User: The target is a DUF4158 domain-containing protein from Actinomycetes.

Target sequence: MARLRSFPEIGRVELIRHFTLTDADEAFLRKFRTGRNLFGAAVQLCALPWLGYVPDDVSSAPAAAVGRLSQCLGVPMGELRDYGARSQTRTDHLREIAAYAGWRCAAGTMSSSPSRCGA

Starting nanobody, numbered sequentially: DVQLQESGGGLVQAGGSLRLSCAASGSFSSASWAGWWRQAPGKEREFVARIESDGDTDLADSVKGRFTISIDSAENTLALQMNRLKPEDTAVYYCFAWRGGGYWGQGTQVTVSS

A model of the two together, with the target as the first chain:
Amino acid sequence: MARLRSFPEIGRVELIRHFTLTDADEAFLRKFRTGRNLFGAAVQLCALPWLGYVPDDVSSAPAAAVGRLSQCLGVPMGELRDYGARSQTRTDHLREIAAYAGWRCAAGTMSSSPSRCGA
Amino acid sequence: DVQLQESGGGLVQAGGSLRLSCAASGSFSSASWAGWWRQAPGKEREFVARIESDGDTDLADSVKGRFTISIDSAENTLALQMNRLKPEDTAVYYCFAWRGGGYWGQGTQVTVSS
């Protein structure tokens, strides 16, 4: 679809529903050792159940969503600008996130509606 | 789990200095990153400074050249040295650490009078 490059706008309901990390999400994100990588991975992790895909330009995520995660993770918003400069890094992270998201849903860990589990 | 407690806040005249400290129940040297954020009345919490596990530091543009962040491994404290303070630096300052999850302190008030 032509929408795979950039993020769409987000409403307040979707913002709170999808850009709120659970304890399990934080435990999974622990594997990412830098603030930049953890921040970028968190954006991708939240985007997947929201959109059913993750846009290629992770830095295009809505400012409200980025700001919410920035405060949760203690990472300045500007770090996201440089995330995914190496496309292989972003793609590798997305593979791990997709595997976790399947495990999370299969293990009964629900961060969104059941209709979004199983991707 | 990590408990964080800030200290060193207070009232200071513009141009003065303060040193904030944050004590932790867990080691800062094993944290992936730790830092300071601040919140002025009526504003959202904003980034001030961060130190990563490899010792790299990052500071907000508004405080570069005036503030310094460091970890004292012997005391297991995170410090923020604040020099040439301005009234705009008036805020509650929060310590943060990422160590398998995000942990915030309760905050310490810094007031800079003109």

Reply: All structures and outcomes here are computer predictions, with nothing measured.

User: The first step is W98Y, in the binder's CDR3. The tryptophan rests against target E26, L38 and L73. What happens?

Reply: Predicted binding is stronger, and this becomes the incumbent. Y98 keeps both leucine contacts and hydrogen-bonds to E26, so tyrosine probably suits a site that is part greasy, part acidic. Elsewhere, binder W104 gains packing and a hydrogen bond with target Q71, while binder R50 loses packing on target E79 and binder G100 loses its backbone bond to target R30.

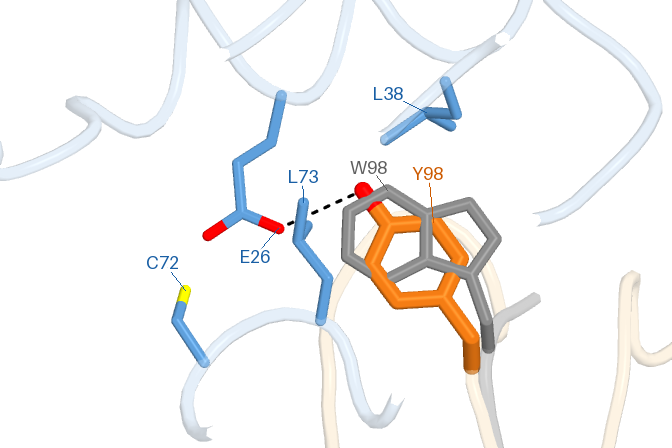
W98Y near target E26, L38 and L73, with the old side chain gray, the new one orange and target residues blue. Dashes in these pictures mark polar contacts in a single prediction; the discussion ignores those that don't recur across predictions.

User: What about W33F in CDR1? W33 lies against target T34, G35, L38, L73 and V75, and hydrogen-bonds to the L73 backbone.

Reply: It is a large predicted loss, with no reliable binding mode. Phenylalanine is smaller and lacks the indole NH, so both coverage and hydrogen bonding probably suffer.

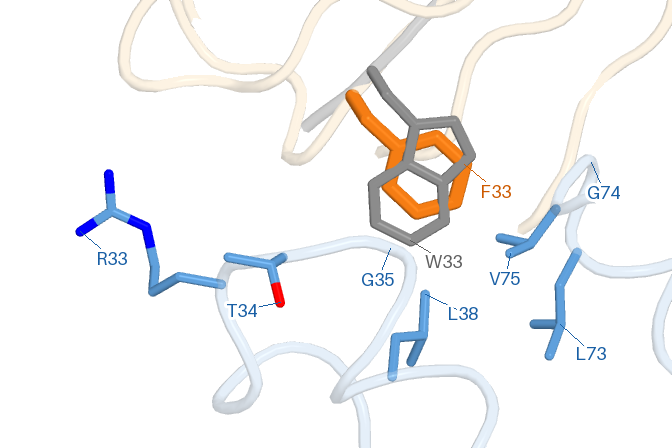
W33F beside target T34, G35, L38 and L73.

User: And R50G with G102Y? R50, in CDR2, forms a salt bridge with target E79, and G102, in CDR3, grazes target E26 and C72.

Reply: The pair ranks far worse and cannot be placed with confidence. Glycine gives up the charge pairing and tyrosine may crowd the interface; either could be responsible.

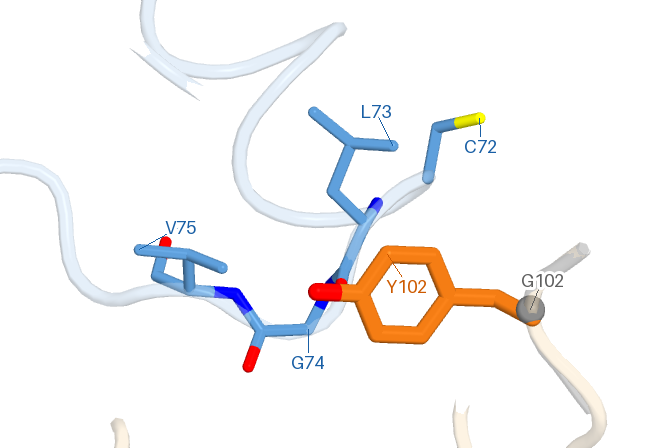
G102Y laid onto the earlier design's pose, near target C72 and L73.

User: Next come E52H in CDR2 and G100Y in CDR3. E52 brushes target R33, T34 and G35, while G100 brushes target E26 and R30.

Reply: Predicted affinity is much lower, and the pose is uncertain. Such faint contacts explain little, though a bulky ring replacing glycine might disturb the loop.

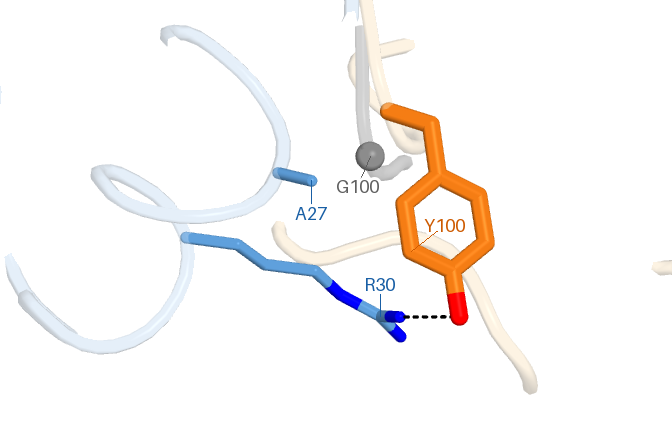
G100Y near target A27 and R30.

User: How does Y98D fare? Y98 bonds to target E26 and leans on L38 and L73.

Reply: It is predicted to be strongly deleterious, leaving no dependable pose. Aspartate probably cannot cover the leucines, and it brings negative charge toward E26.

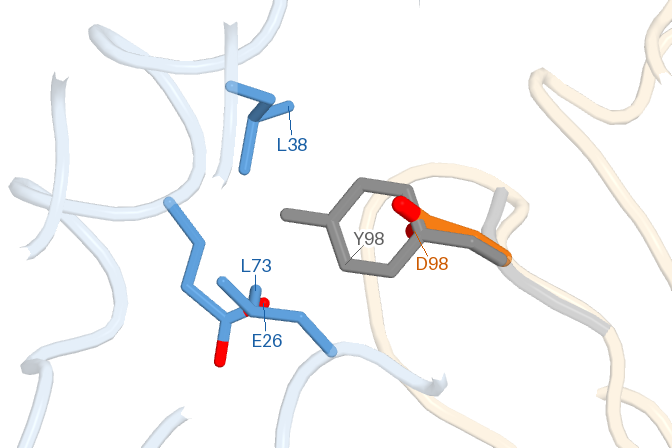
Y98D laid onto the earlier design's pose, with target E26, L38 and L73.

User: What does R50N do to a design where R50 pairs with target E79?

Reply: It ranks worse. N50 makes no lasting target contact, and binder W104 loses its packing against target Q71. Short, neutral asparagine cannot form the salt bridge, which suggests that the bridge contributes.

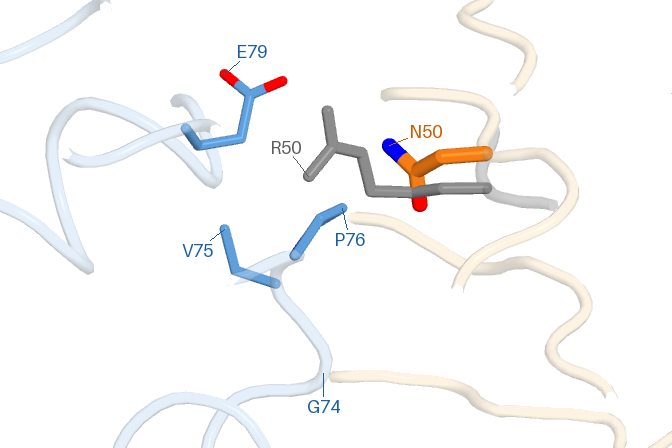
R50N near target P76 and E79.

User: Consider F96W with Y98V, both in CDR3. F96 sits on target L73 and G74, and Y98 spans target E26, L38 and L73.

Reply: Predicted binding is far weaker, without a trustworthy arrangement. Tryptophan may be too large at 96, and valine offers neither ring nor hydrogen bond at 98, but the effects cannot be separated.

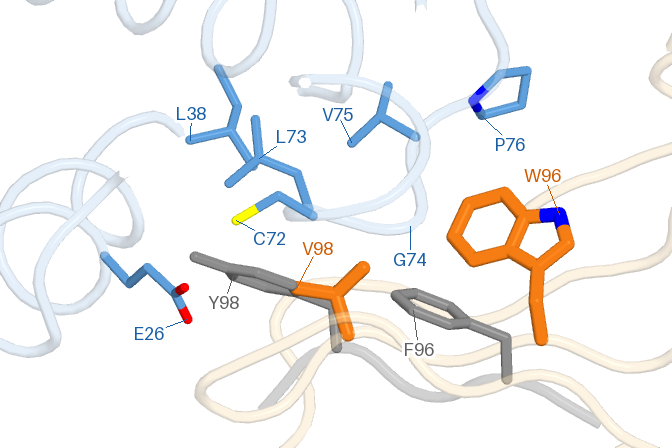
F96W and Y98V with target E26, L38, L73 and G74.

User: And F96D alone, replacing the ring that covers target L73 and G74?

Reply: That is a large predicted loss, and no convincing complex emerges. Burying a carboxylate against a leucine and exposed backbone is probably costly.

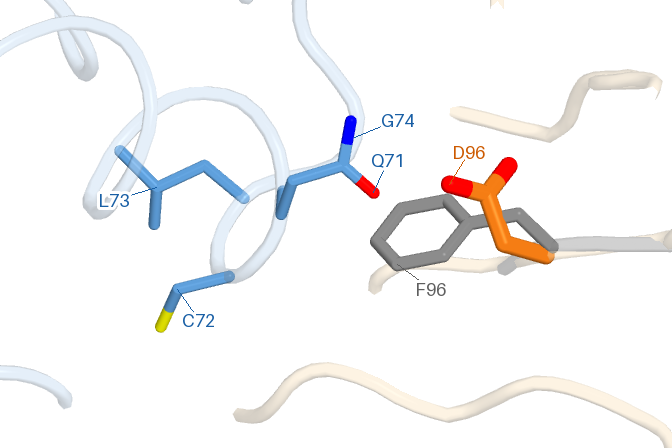
F96D laid onto the earlier design's pose, beside target L73 and G74.

User: Suppose S32L accompanies W33F in CDR1. S32 has no stable contact, while W33 covers target T34, G35, L38, L73 and V75 and bonds to the L73 backbone.

Reply: The pair ranks worse than the incumbent. L32 reaches target R33, and F33 touches target G35, L38, G74 and V75, but the T34 and L73 contacts are gone, hydrogen bond included. The loss is milder than with W33F alone, so the leucine appears to compensate in part.

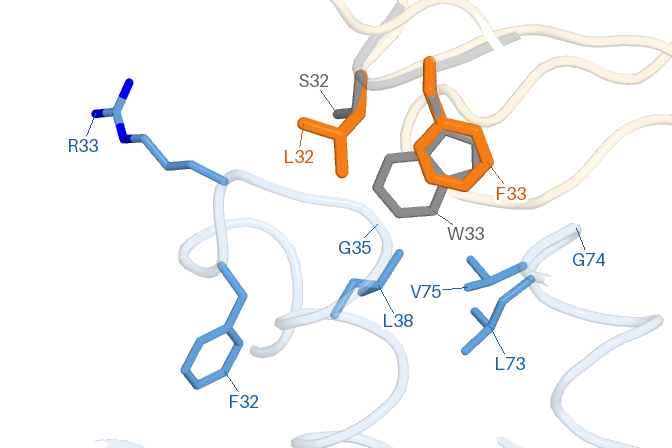
S32L and W33F with target R33, G35, L38 and V75.

User: What of Y98R with G102H? Y98 engages target E26 and the two leucines, and G102 just reaches target E26 and C72.

Reply: Predicted affinity is far lower, with no credible pose. Arginine could in principle pair with E26, but may cover the leucines poorly. Histidine could also need more room than position 102 allows.

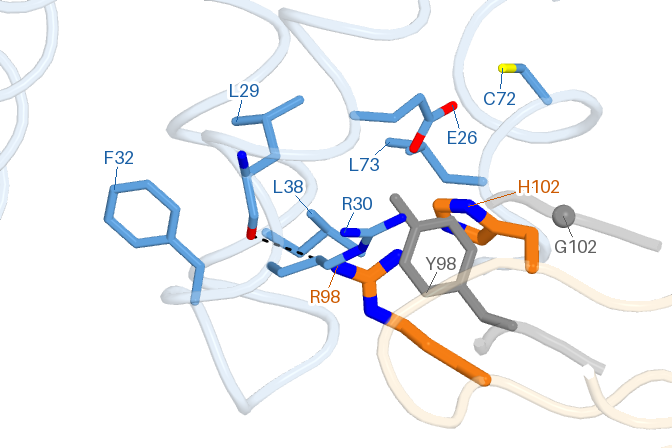
Y98R and G102H near target E26, L38, C72 and L73.

User: Now Y98F with G100I. Y98 has its bond to target E26 and its leucine contacts, and G100 skims target E26 and R30.

Reply: Together they are predicted to be strongly deleterious, and the placement is unresolved. Phenylalanine lacks the hydroxyl for bonding to E26, while branched isoleucine may strain the loop. Neither is tested alone.

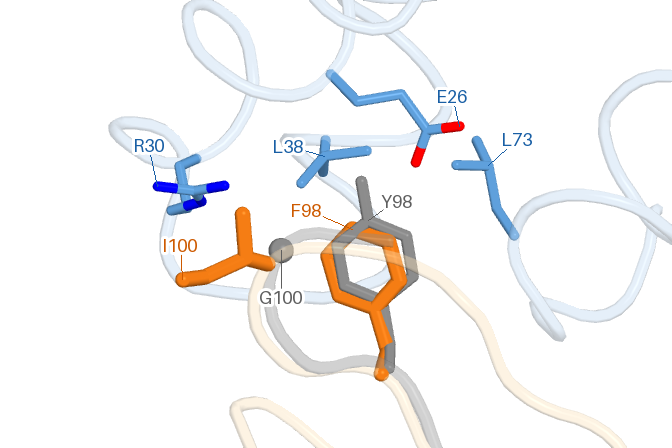
Y98F and G100I laid onto the earlier design's pose, with target E26, R30, L38 and L73.

User: How about R50K with Y98F? R50 pairs with target E79, and Y98 contacts target E26, L38 and L73.

Reply: This ranks far worse, with no secure pose. Both substitutions look conservative, yet lysine changes the salt bridge's reach and phenylalanine removes a hydrogen bond donor. Y98F appearing in two large losses hints that the donor matters, without proving it.

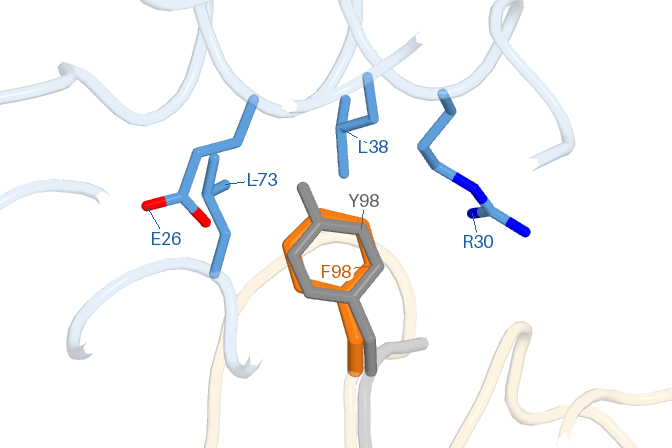
Y98F beside target E26, L38 and L73.

User: Take W33S with G101H. W33 is the broad contact around target L38 and L73, and G101, in CDR3, lightly touches target E26.

Reply: Predicted binding is much weaker, and the binder finds no clear position. Serine removes nearly all of the tryptophan's packing surface, a plausible cause given W33F, though the histidine may contribute.

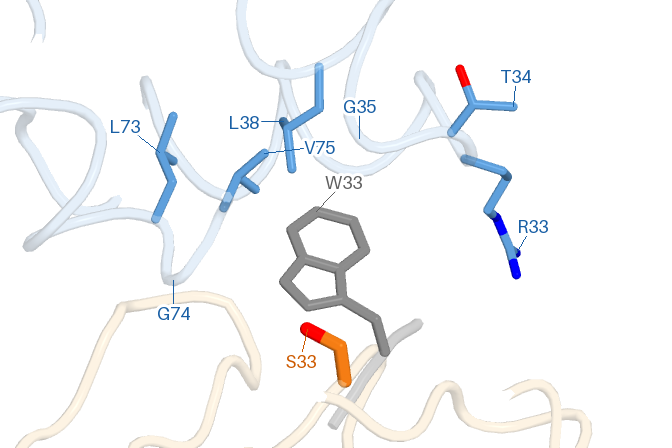
W33S near target T34, G35, L38 and L73.

User: What about F96Y with G102P? F96 rests on target L73 and G74, and G102 is marginally in contact with target E26 and C72.

Reply: It is a large predicted loss, lacking a reliable pose. The added hydroxyl may be buried without a partner, or proline may force a different CDR3 shape.

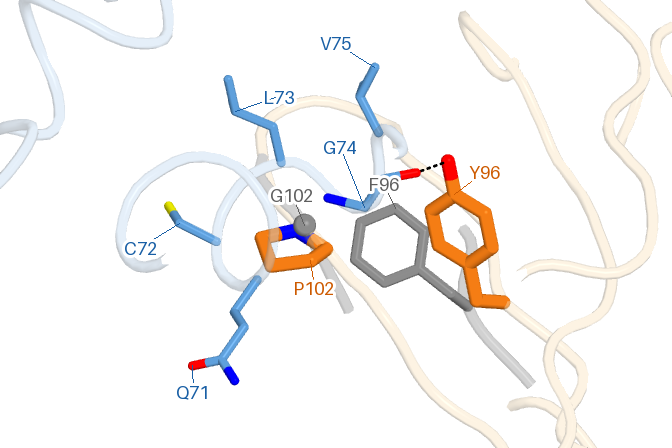
F96Y and G102P near target C72, L73 and G74.

User: And S32L with G100D? S32 holds no steady contact, and G100 grazes target E26 and R30.

Reply: Predicted binding is far stronger, making this the new incumbent. L32 lies against target R30 and R33, probably along their aliphatic stems. Binder E52 now packs against target T34 and hydrogen-bonds to the G35 backbone. D100 still only grazes E26 and R30, so contacts do not reveal its role. The leucine's packing fits its earlier showing, but the gain belongs to the pair.

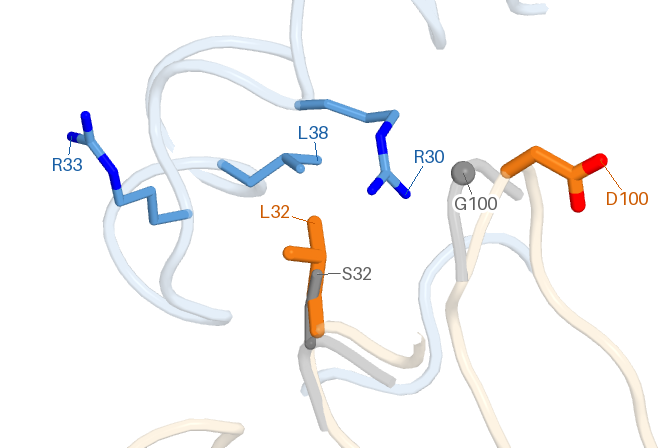
S32L and G100D with target R30, R33 and L38.

User: What about D58L in CDR2 with R99I in CDR3? D58 sits close to the like-charged target E79, and R99 bonds through its backbone to target R30.

Reply: The pair is predicted to be beneficial and is carried forward. L58 hardly contacts E79, and I99 keeps the backbone bond. Removing an acid near E79 and a positive charge near R30 may ease repulsion, though neither substitution is isolated.

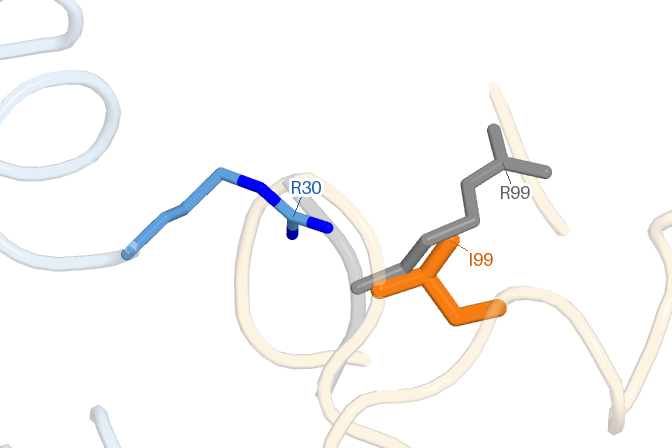
R99I beside target R30.

User: Which design is best overall?

Reply: The one carrying S32L, D58L, W98Y, R99I and G100D. It ranks far better than the start, and its predicted interface is confident.

Final sequence: DVQLQESGGGLVQAGGSLRLSCAASGSFSSALWAGWWRQAPGKEREFVARIESDGDTLLADSVKGRFTISIDSAENTLALQMNRLKPEDTAVYYCFAYIDGGYWGQGTQVTVSS

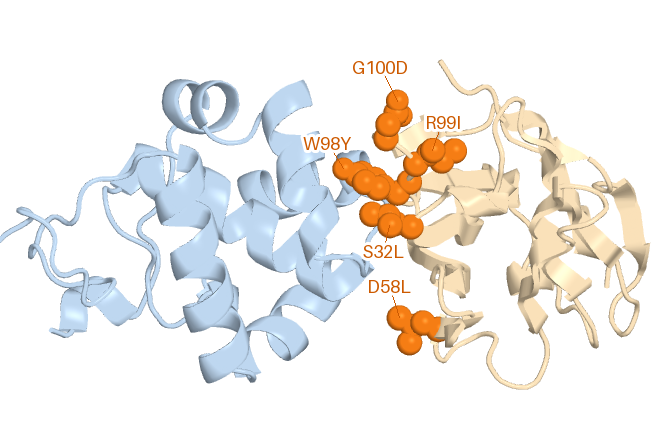
The whole final complex, target pale blue and binder pale orange, with side chains that differ from the start as orange spheres.

User: What does this target want from a binder?

Reply: The predictions favor an aromatic core around target L38, L73, G74 and V75. Binder W33 supplies broad packing and a bond to the L73 backbone, F96 supplies a nonpolar ring, and Y98 covers the leucines while bonding to target E26. Framework W37, F47 and W104 also contact the target, though no step varies them.

Around that core, they favor binder R50 for pairing with target E79, and leucine at 32 against target R30 and R33. E52 bonds to the target G35 backbone. Uncharged residues at 58 and 99 and aspartate at 100 are supported only in combination.

They disfavor shrinking W33, putting acids at 96 or 98, and giving up the R50 salt bridge. Bulky residues at 100 to 102, or proline at 102, also warrant caution, although each appears only alongside another substitution.